At the heart of this site sits a histidine, an aromatic side chain that can both pack and hydrogen-bond, beside a greasy pocket and a short loop with an acidic residue. It belongs to ClpS, the ATP-dependent Clp protease adapter protein, here from Actinomycetota; ClpS proteins hand certain substrates to the Clp protease. The binder is a nanobody. Whether a change helps or hurts binding is a computed forecast here, as are the structures, and no experiment has checked either.

Target, ClpS: MRKVPMLEEQVETIPAASEFASQIWATVVWNDPINLMDYVQAVFQRHFGFSQARAHELMLQVHLTGRALVSKGPKERMEADVLAMHGYGLRSTLEPVTEVGE
Starting nanobody: QVQLVESGGGLVQAGGTLKLSCAASGSISGIYIMAWYRQAPGKQRELVASISISGFTNYADSVKGRFTISKDNAENTLYLRMNSLKPEDTAVYYCKATKGRRLSSDSYWGQGTQVTVSS

Co-folded model of the target and the binder:
Amino acid sequence: MRKVPMLEEQVETIPAASEFASQIWATVVWNDPINLMDYVQAVFQRHFGFSQARAHELMLQVHLTGRALVSKGPKERMEADVLAMHGYGLRSTLEPVTEVGE
Amino acid sequence: QVQLVESGGGLVQAGGTLKLSCAASGSISGIYIMAWYRQAPGKQRELVASISISGFTNYADSVKGRFTISKDNAENTLYLRMNSLKPEDTAVYYCKATKGRRLSSDSYWGQGTQVTVSS
């Protein structure tokens, strides 16, 4: 009789309590083969209110390193930012930030 | 293919001036952005300044007002004039050219030129 590993595979892991309680989150934008540099820069200016210079720097960071952290804050606000990036046609994910405060 | 050759690096005292050059050759049609990056020991490579084909320039906050990027289209040469140099500006400086306007466009890099600012 075969063990049924599906139950363990179906279990969603619950984040550790300390991670949940103290965690700052980031909105990450990823490089992609479709979007233009000027478009990505314009999205960063429009949505996040960045200066032209800061938006350009972040856009080039996405280009150069494959990704950039474009926003940090509470999880729910970062989830909203990820959804907004998807609405603009950008690749975006949510991730925890391990550095707390200064 | 695009070839980039930097020159003009060296040792300078704090408060001094250097001018970096980057000569571009090869298949240079379609270069959309040229930029200077730098990398200090133990740090990530960072954008210093960029200039687009339309002449639009951007600067990192740490160099704004001290550094000037420019391009000579007839000579296909990118420049970085660095004034009021600080020890914190010590790094290898790299020229970069981006061919095309897409986020994933091909990039070409020079070999880098060392800038050392003594206190």
């Amino acid at each position: 009789m075969r063990k049924v590993p599906m139950l363990e595979e179906q279990v969603e892991t619950i984040p550790a309590a300390s991670e949940f309680a103290s965690q700052i989150w980031a909105t990450v934008v990823w490089n992609d083969p479709i979007n233009l540099m000027d478009y990505v820069q314009a999205v960063f200016q429009r949505h996040f209110g960045f200066s032209q210079a800061r938006a350009h720097e972040l856009m080039l960071q996405v280009h150069l390193t494959g990704r950039a952290l474009v926003s940090k804050g509470p999880k729910e606000r970062m989830e909203a930012d990820v959804l907004a990036m998807h609405g603009y046609g950008l690749r975006s994910t949510l991730e925890p930030v391990t550095e707390v405060g200064e | 293919q695009v070839q980039l050759v930097e020159s003009g690096g060296g040792l300078v005292q704090a408060g001094g001036t250097l001018k970096l050059s980057c000569a571009a050759s090869g298949s240079i049609s379609g270069i959309y952005i040229m930029a200077w990056y730098r990398q200090a020991p133990g740090k990530q490579r960072e954008l210093v300044a960029s200039i687009s084909i339309s002449g639009f320039t951007n600067y990192a906050d740490s160099v704004k007002g001290r550094f000037t990027i420019s391009k000579d289209n007839a000579e296909n040469t990118l420049y970085l004039r660095m004034n009021s140099l600080k020890p914190e500006d010590t790094a290898v400086y790299y020229c970069k050219a981006t061919k095309g306007r897409r986020l994933s466009s091909d990039s070409y890099w020079g070999q880098g030129t060392q800038v050392t600012v003594s206190s």

Numbering runs sequentially along each chain as shown, so it may differ from antibody schemes. The histidine is H63 of the target. In the starting model the binder's third loop, CDR3, covers much of the site: L103 packs on the target's N31, V40, M59 and V62, while K96 and S107 hydrogen-bond to H63. CDR1 and CDR2 reach the helices alongside, touching M37, D38, Q52 and H56. Every edit below is in the nanobody, and each mutant is compared with the working design, meaning the best one so far.

The first mutant carries R102S, in CDR3. It is predicted to bind much more weakly, so the starting sequence remains the working design. R102 hydrogen-bonds to the backbone of the target's I34; S102 only grazes P33, N35, L36 and M37. Elsewhere, K96 loses its hydrogen bond to H63 and the backbone of S104 loses its bond to N31, although L47 now packs on L64. Serine is probably too short to replace arginine's reach.

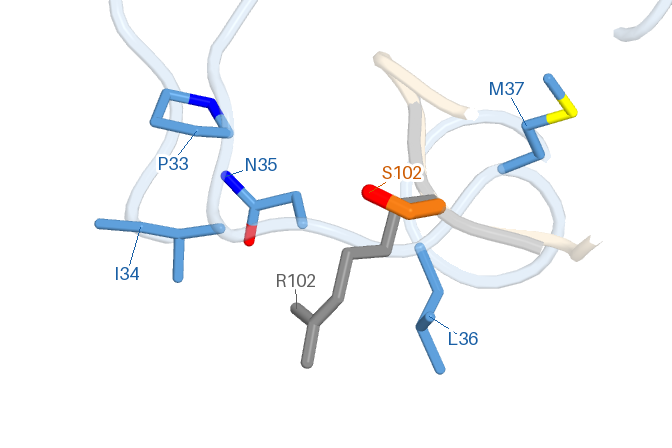
Close-up of R102S near the target's P33, I34, N35, L36 and M37, with the old side chain gray, the new one orange and the target's residues blue. In every panel, a dashed line is a polar contact in that particular model; the discussion ignores those that don't recur across predictions.

The next mutant combines I33W in CDR1, N58K in CDR2, and R101I + L103E in CDR3. Together they are computed to be highly unfavorable, and none is kept. Before the edits, I33 lightly touches M37, H56 and L60, N58 packs on H56, and R101 pairs backbone to backbone with M37. L103 fills the greasy pocket and also makes backbone bonds to N35 and H63. The mutant's model gives no reliable placement for any of the four. A charged glutamate in place of L103 is a likely contributor, but the shares cannot be separated.

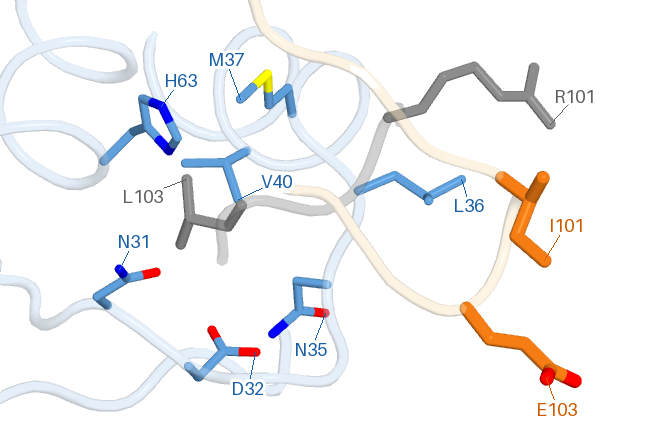
Close-up of L103E and R101I, with the mutant laid onto the earlier design's pose, near the target's N31, D32, N35, L36, M37, V40 and H63.

F56R, in CDR2, comes next. The edit is predicted to be advantageous, and it joins the working design. F56 packs on the target's Q52, whereas R56 merely skims it; nearby, S50 gains packing on H56. Arginine may suit this polar neighbor better than a greasy ring does, but the contacts at position 56 itself shrink, so they do not really explain the gain.

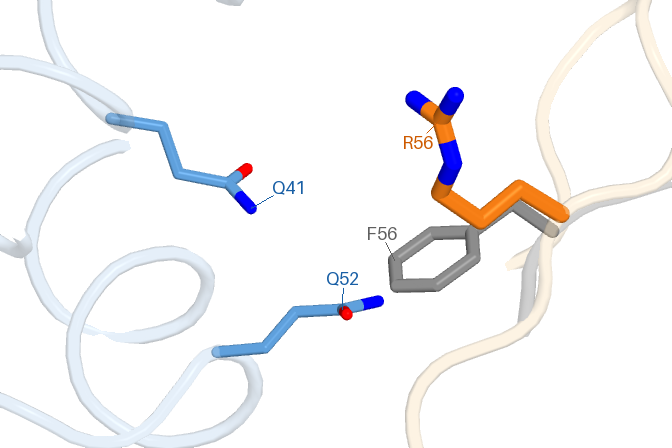
Close-up of F56R near the target's Q41 and Q52.

On that background, S104N changes a CDR3 residue whose backbone hydrogen-bonds to the target's N31. The edit is predicted to be tolerated, with binding about the same, and the working design keeps S104. N104 retains the backbone bond and adds packing on D32 and P33. The larger polar side chain evidently fits in the model, yet the extra contact brings no clear predicted benefit by itself.

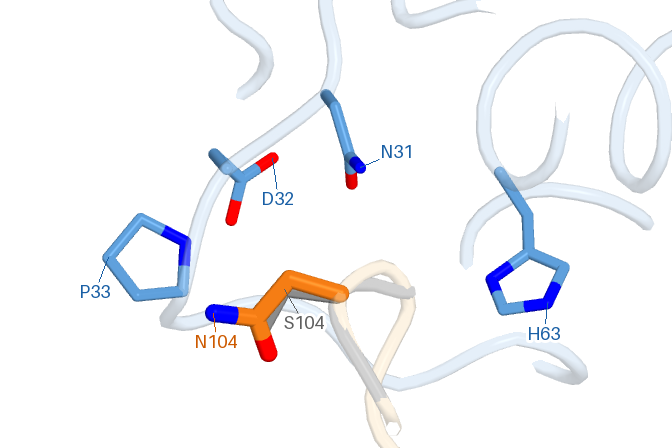
Close-up of S104N near the target's N31, D32, P33 and H63.

Y59R swaps an aromatic residue at the CDR2 edge for a charged one. This mutant is predicted to bind worse, and Y59 stays. Y59 makes only slight contact with the target's A53, and R59 has no lasting contact with the target at all. A long, charged side chain probably gains little beside a small, nonpolar alanine.

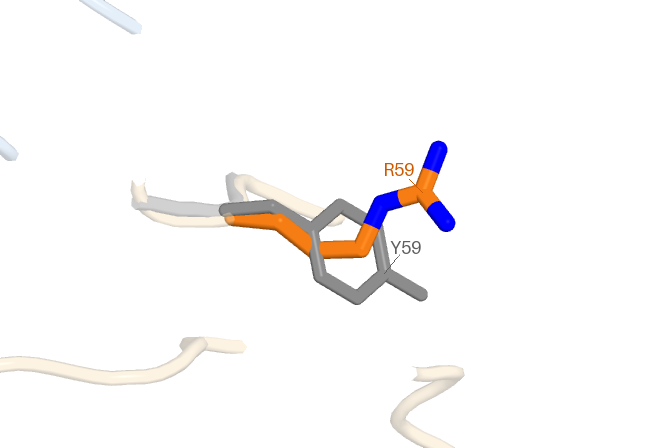
Close-up of Y59R, with the old binder laid onto the new pose and no target residue close enough to be drawn.

Another mutant joins Y32R in CDR1, N58T in CDR2, and R101D + R102V in CDR3. The set is predicted to be severely damaging and is not carried forward. In the working design, Y32 hydrogen-bonds to the target's D38, N58 bonds to Q52 and packs on H56, R101 pairs with the M37 backbone, and R102 bonds to the backbone of I34. The model cannot place the replacements dependably. Valine cannot make R102's side-chain hydrogen bond, which may be part of the cost, but the four edits are not tested apart here.

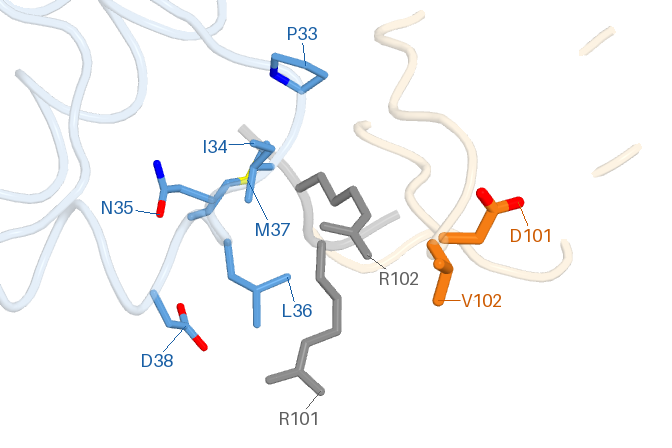
Close-up of R102V and R101D, with the mutant laid onto the earlier design's pose, near the target's P33, I34, N35, L36, M37 and D38.

R101F tests a single CDR3 position with a large aromatic side chain. It is computed to be unfavorable, and R101 is retained. The backbone pairing with the target's M37 survives the edit, and neighboring R102 even gains packing on L36. The listed contacts therefore do not account for the drop; the loss of arginine's positive charge is one possible factor.

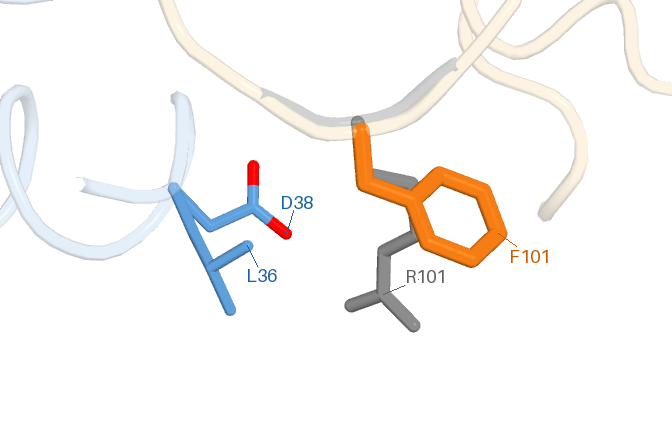
Close-up of R101F near the target's L36 and D38.

S50L puts a greasy side chain at a CDR2 position facing the target's H56. The mutant is predicted to bind far more weakly, and S50 remains. S50 both hydrogen-bonds to H56 and packs on it; L50 keeps only the packing. The packing of L47 on L60 and of N58 on H56 also disappears. Leucine's side chain cannot form hydrogen bonds, so the lost bond to H56 is a plausible part of the penalty.

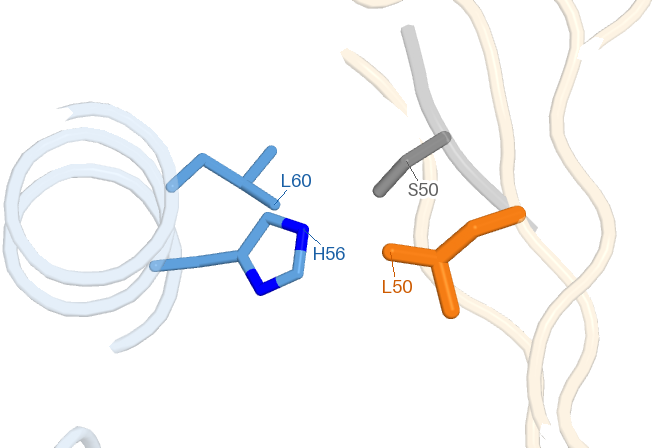
Close-up of S50L near the target's H56 and L60.

R101S returns to position 101 with a small polar side chain. It is predicted to be very damaging, and the arginine stays in the working design. R101 holds the target's M37 through a backbone pairing, but the model offers no trustworthy position for S101. Serine has a backbone too, so that bond alone does not explain the result. Like F101, S101 lacks the positive charge.

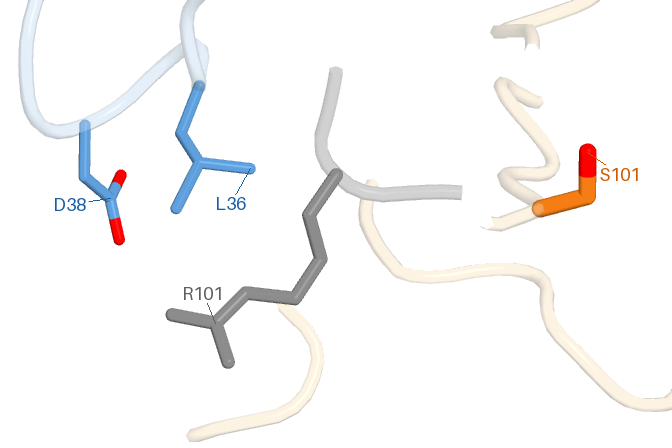
Close-up of R101S, with the mutant laid onto the earlier design's pose, near the target's L36 and D38.

S105Y replaces a small CDR3 residue with a bulky aromatic one. Its predicted binding is much worse, and S105 is kept. S105 sits lightly against the target's M37 and H63, while Y105 cannot be located with confidence. The likeliest reading is one of size: a spot that holds serine may have no room for a tyrosine ring.

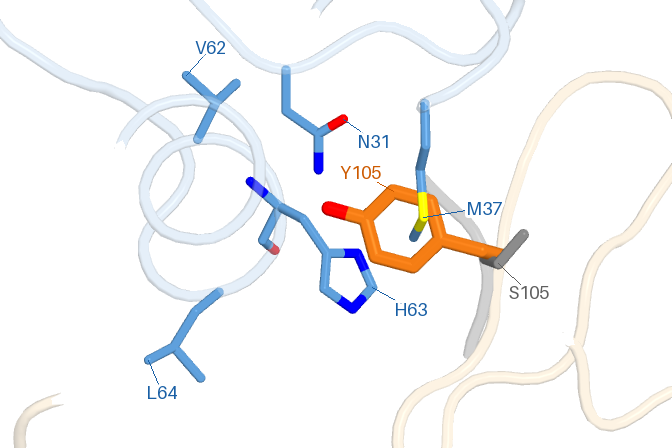
Close-up of S105Y, with the mutant laid onto the earlier design's pose, near the target's N31, M37, V62, H63 and L64.

The following mutant carries I33F in CDR1, R56T in CDR2, and R101V + S104D in CDR3. As a group the edits are predicted to weaken binding, and the working design is unchanged. F33 packs on the target's L60, where I33 only brushes M37 and H56. T56 still skims Q52, V101 adds packing on L36 while keeping the M37 backbone pairing, and D104 adds packing on D32 and P33 while keeping its backbone bond to N31. R102 trades the I34 backbone for that of P33, and L47 loses E57. More packing does not rescue this set. Placing acidic D104 against acidic D32 may cost something, though no edit is isolated.

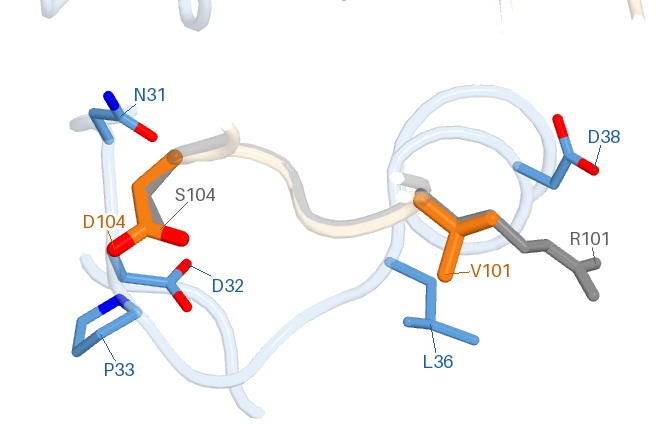
Close-up of S104D and R101V near the target's N31, D32, P33, L36 and D38.

S107A trims a CDR3 side chain that hydrogen-bonds to the target's H63. The edit is predicted to be damaging, and S107 stays. A107 has no stable contact with the target, and R102 also loses its bond to the I34 backbone, while Y32 gains packing on M37. Alanine cannot offer the side-chain hydrogen bond that serine can, which probably explains some of the loss.

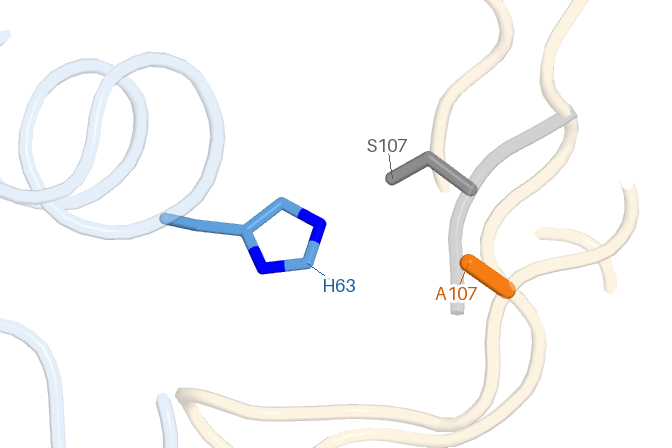
Close-up of S107A near the target's H63.

Next come Y32H in CDR1, N58L in CDR2, and K96N + R102L in CDR3. The combination is computed to be strongly unfavorable, and none of it is adopted. H32 actually gains contacts, packing on the target's M37, D38 and M59 and bonding to D38 and H56. L102 packs on N31, M59, V62 and H63 and makes backbone bonds to N35 and H63, much as L103 does in the working design. Against that, L58 and N96 lose their hold, and R102's bond to the I34 backbone is gone. These losses may outweigh the gains, but the edits cannot be ranked among themselves.

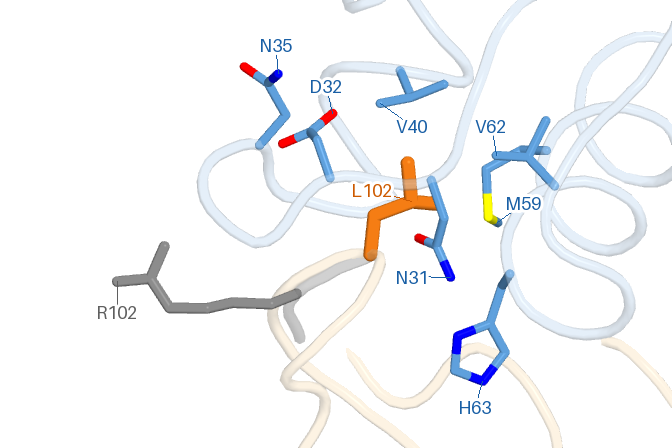
Close-up of R102L near the target's N31, D32, N35, V40, M59, V62 and H63.

S104R places a long, charged side chain where asparagine was tried earlier. The mutant is predicted to bind far worse, and S104 is retained. R104 keeps its backbone bond to the target's N31, adds one with the D32 backbone, and packs on N31, D32 and P33. Around it, Y32 exchanges its D38 bond for packing on M37, I33 packs on M37, Y37 bonds to the backbone of L64, and L47 loses both E57 and L60. Arginine's bulk may force an unfavorable rearrangement, but the contact changes do not settle the matter.

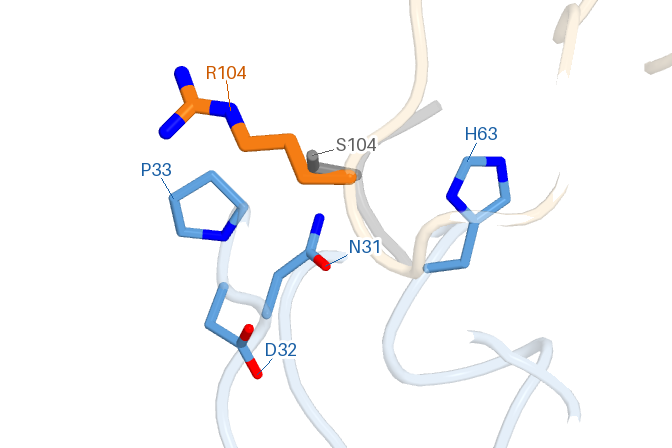
Close-up of S104R near the target's N31, D32, P33 and H63.

A further mutant brings together T57V in CDR2 and R101T + S104L + S105I in CDR3. It is predicted to bind far more weakly, so all four original residues remain. T57 grazes the target's Q52, R101 pairs with the M37 backbone, the backbone of S104 bonds to N31, and S105 lightly meets M37 and H63. No replacement settles into a believable position. Three of the edits swap polar side chains for greasy ones, which may suit these surroundings poorly, but the blame cannot be divided.

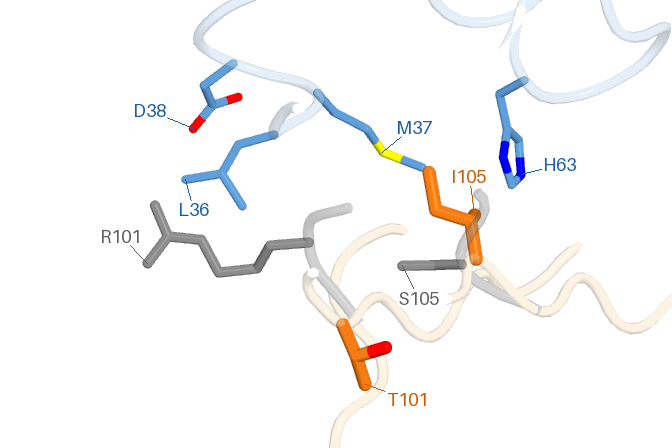
Close-up of S105I and R101T, with the mutant laid onto the earlier design's pose, near the target's L36, M37, D38 and H63.

L103D changes only the residue in the greasy pocket. It is predicted to be severely damaging, and L103 stays. Leucine packs on the target's N31, V40, M59 and V62 while its backbone bonds to N35 and H63; the model finds no secure place for D103. A negative charge is a poor match for V40, M59 and V62, which is the probable reason.

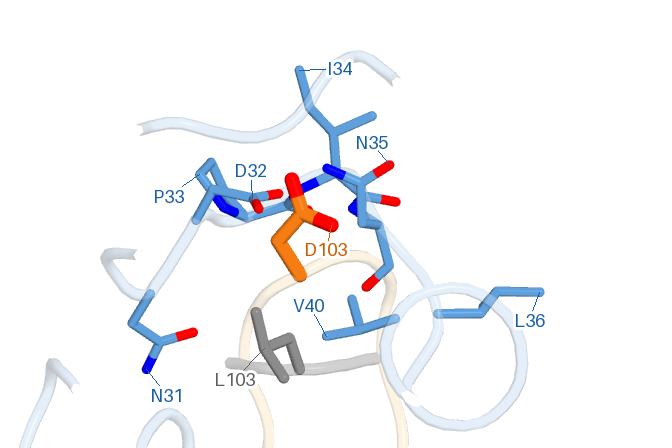
Close-up of L103D, with the mutant laid onto the earlier design's pose, near the target's N31, D32, P33, I34, N35, L36 and V40.

The next set is I33V in CDR1, N58Y in CDR2, and K99V + S104N in CDR3. Together they are predicted to be advantageous, and all four enter the working design. V33 packs on the target's L60 and L64, Y58 gives up N58's contacts with Q52 and H56 to pack on E57, and N104 again packs on D32 and P33 while keeping its backbone bond to N31. Position 99 has no steady target contact before or after. The whole pose shifts: Y32 moves from bonding D38 to bonding H56 and packing on M37, Y37 bonds to the L64 backbone, and L47 loses E57 and L60. Extra nonpolar contact at V33 may help, but the credit belongs to the set.

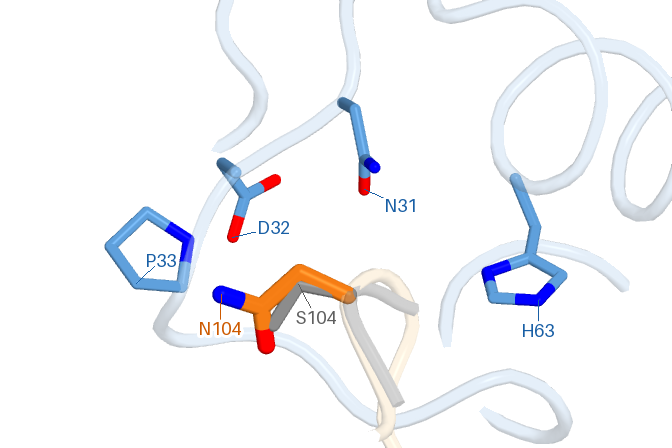
Close-up of S104N near the target's N31, D32, P33 and H63.

K96V, in CDR3, is tried on this new background. The edit is predicted to bind better still, and V96 joins the working design. K96 now only lightly meets the target's H63 and L64, whereas V96 packs on L64. Y32 regains its bond to D38 and L47 its packing on E57 and L60, while Y32 gives up H56 and V33 gives up L60 and L64. A nonpolar valine plausibly suits L64 better than a charged lysine.

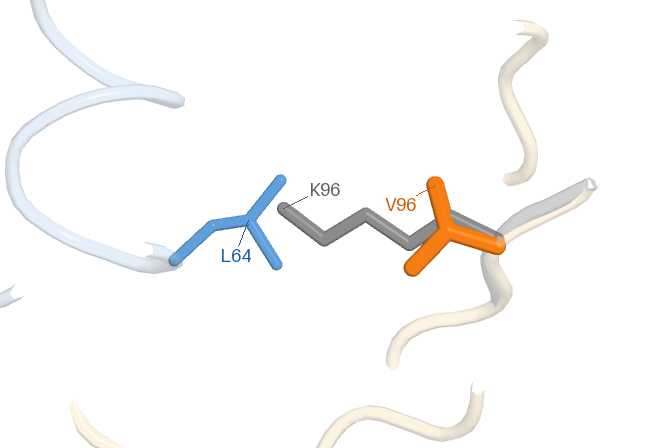
Close-up of K96V, with the old binder laid onto the new pose, near the target's L64.

Y58T then revisits CDR2. It is predicted to be tolerated, leaving binding essentially unchanged, and Y58 stays in the working design. In the current pose Y58 bonds to the target's Q41 and packs on Q52 and H56; T58 packs on A53 and H56 instead, and S50 loses its packing on H56. The smaller residue gives up several contacts without a clear predicted cost, so tyrosine's extra reach seems to add little here.

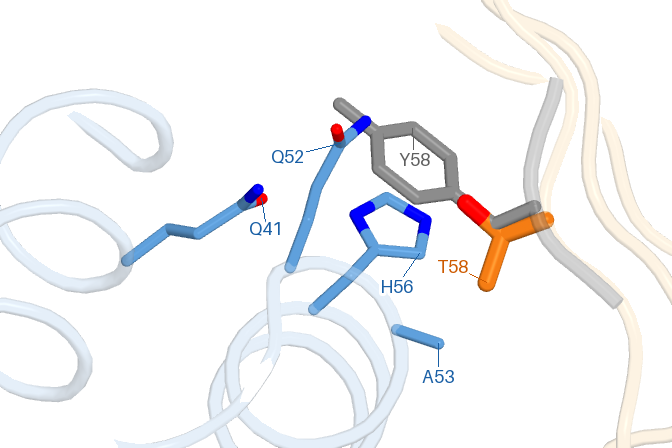
Close-up of Y58T near the target's Q41, Q52, A53 and H56.

The overall best is therefore the working design with F56R, I33V + N58Y + K99V + S104N, and K96V. It is predicted to bind far more tightly than the starting nanobody, with a confidently modelled interface.

Best design: QVQLVESGGGLVQAGGTLKLSCAASGSISGIYVMAWYRQAPGKQRELVASISISGRTYYADSVKGRFTISKDNAENTLYLRMNSLKPEDTAVYYCVATVGRRLNSDSYWGQGTQVTVSS

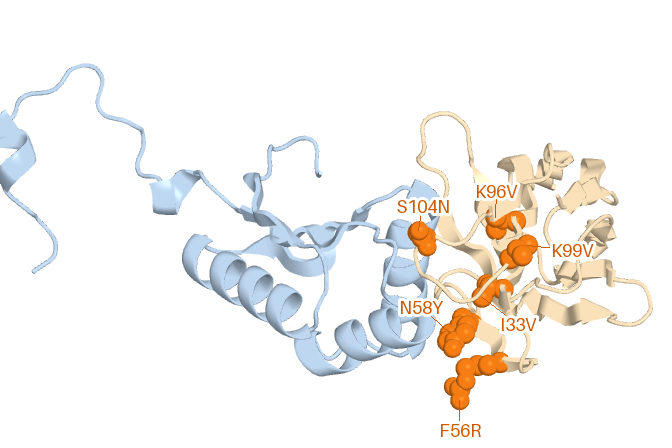
The whole final complex, with the target pale blue, the binder pale orange and the side chains that differ from the start shown as orange spheres.

What the predictions favor on this target is, first, a nonpolar side chain in the pocket formed by N31, V40, M59 and V62. L103 fills it, and an acid there is to be avoided: L103D alone is computed to be very unfavorable, and L103E appears in a set that fares equally badly. Next to it, R102 calls for a long side chain that can hydrogen-bond to the I34 backbone. Serine is much worse alone, and valine and leucine occur only in losing sets.

R101 is also best left as arginine. Phenylalanine and serine are both worse alone, and isoleucine, aspartate, valine and threonine all sit in losing combinations. All six lack the positive charge, but the contacts do not show why it would matter.

Around the histidines, small polar residues look valuable. S50 bonds to H56, and leucine there is predicted to be very damaging. S107 bonds to H63 in the earlier pose, and losing that side chain is predicted to hurt, though the final model no longer lists the contact. S105 seems to need to stay small. Position 104, facing D32 and P33, accepts asparagine, while arginine is far worse; leucine and aspartate appear only in losing sets.

Beside L64, a nonpolar residue such as V96 is favored over lysine. At the CDR2 edge, arginine at 56 is preferred to phenylalanine, and tyrosine at 59 to arginine. Position 58 looks forgiving in the final background, where tyrosine and threonine score alike. The separate effects of V33 and V99 remain open, because they were tested only as part of a set.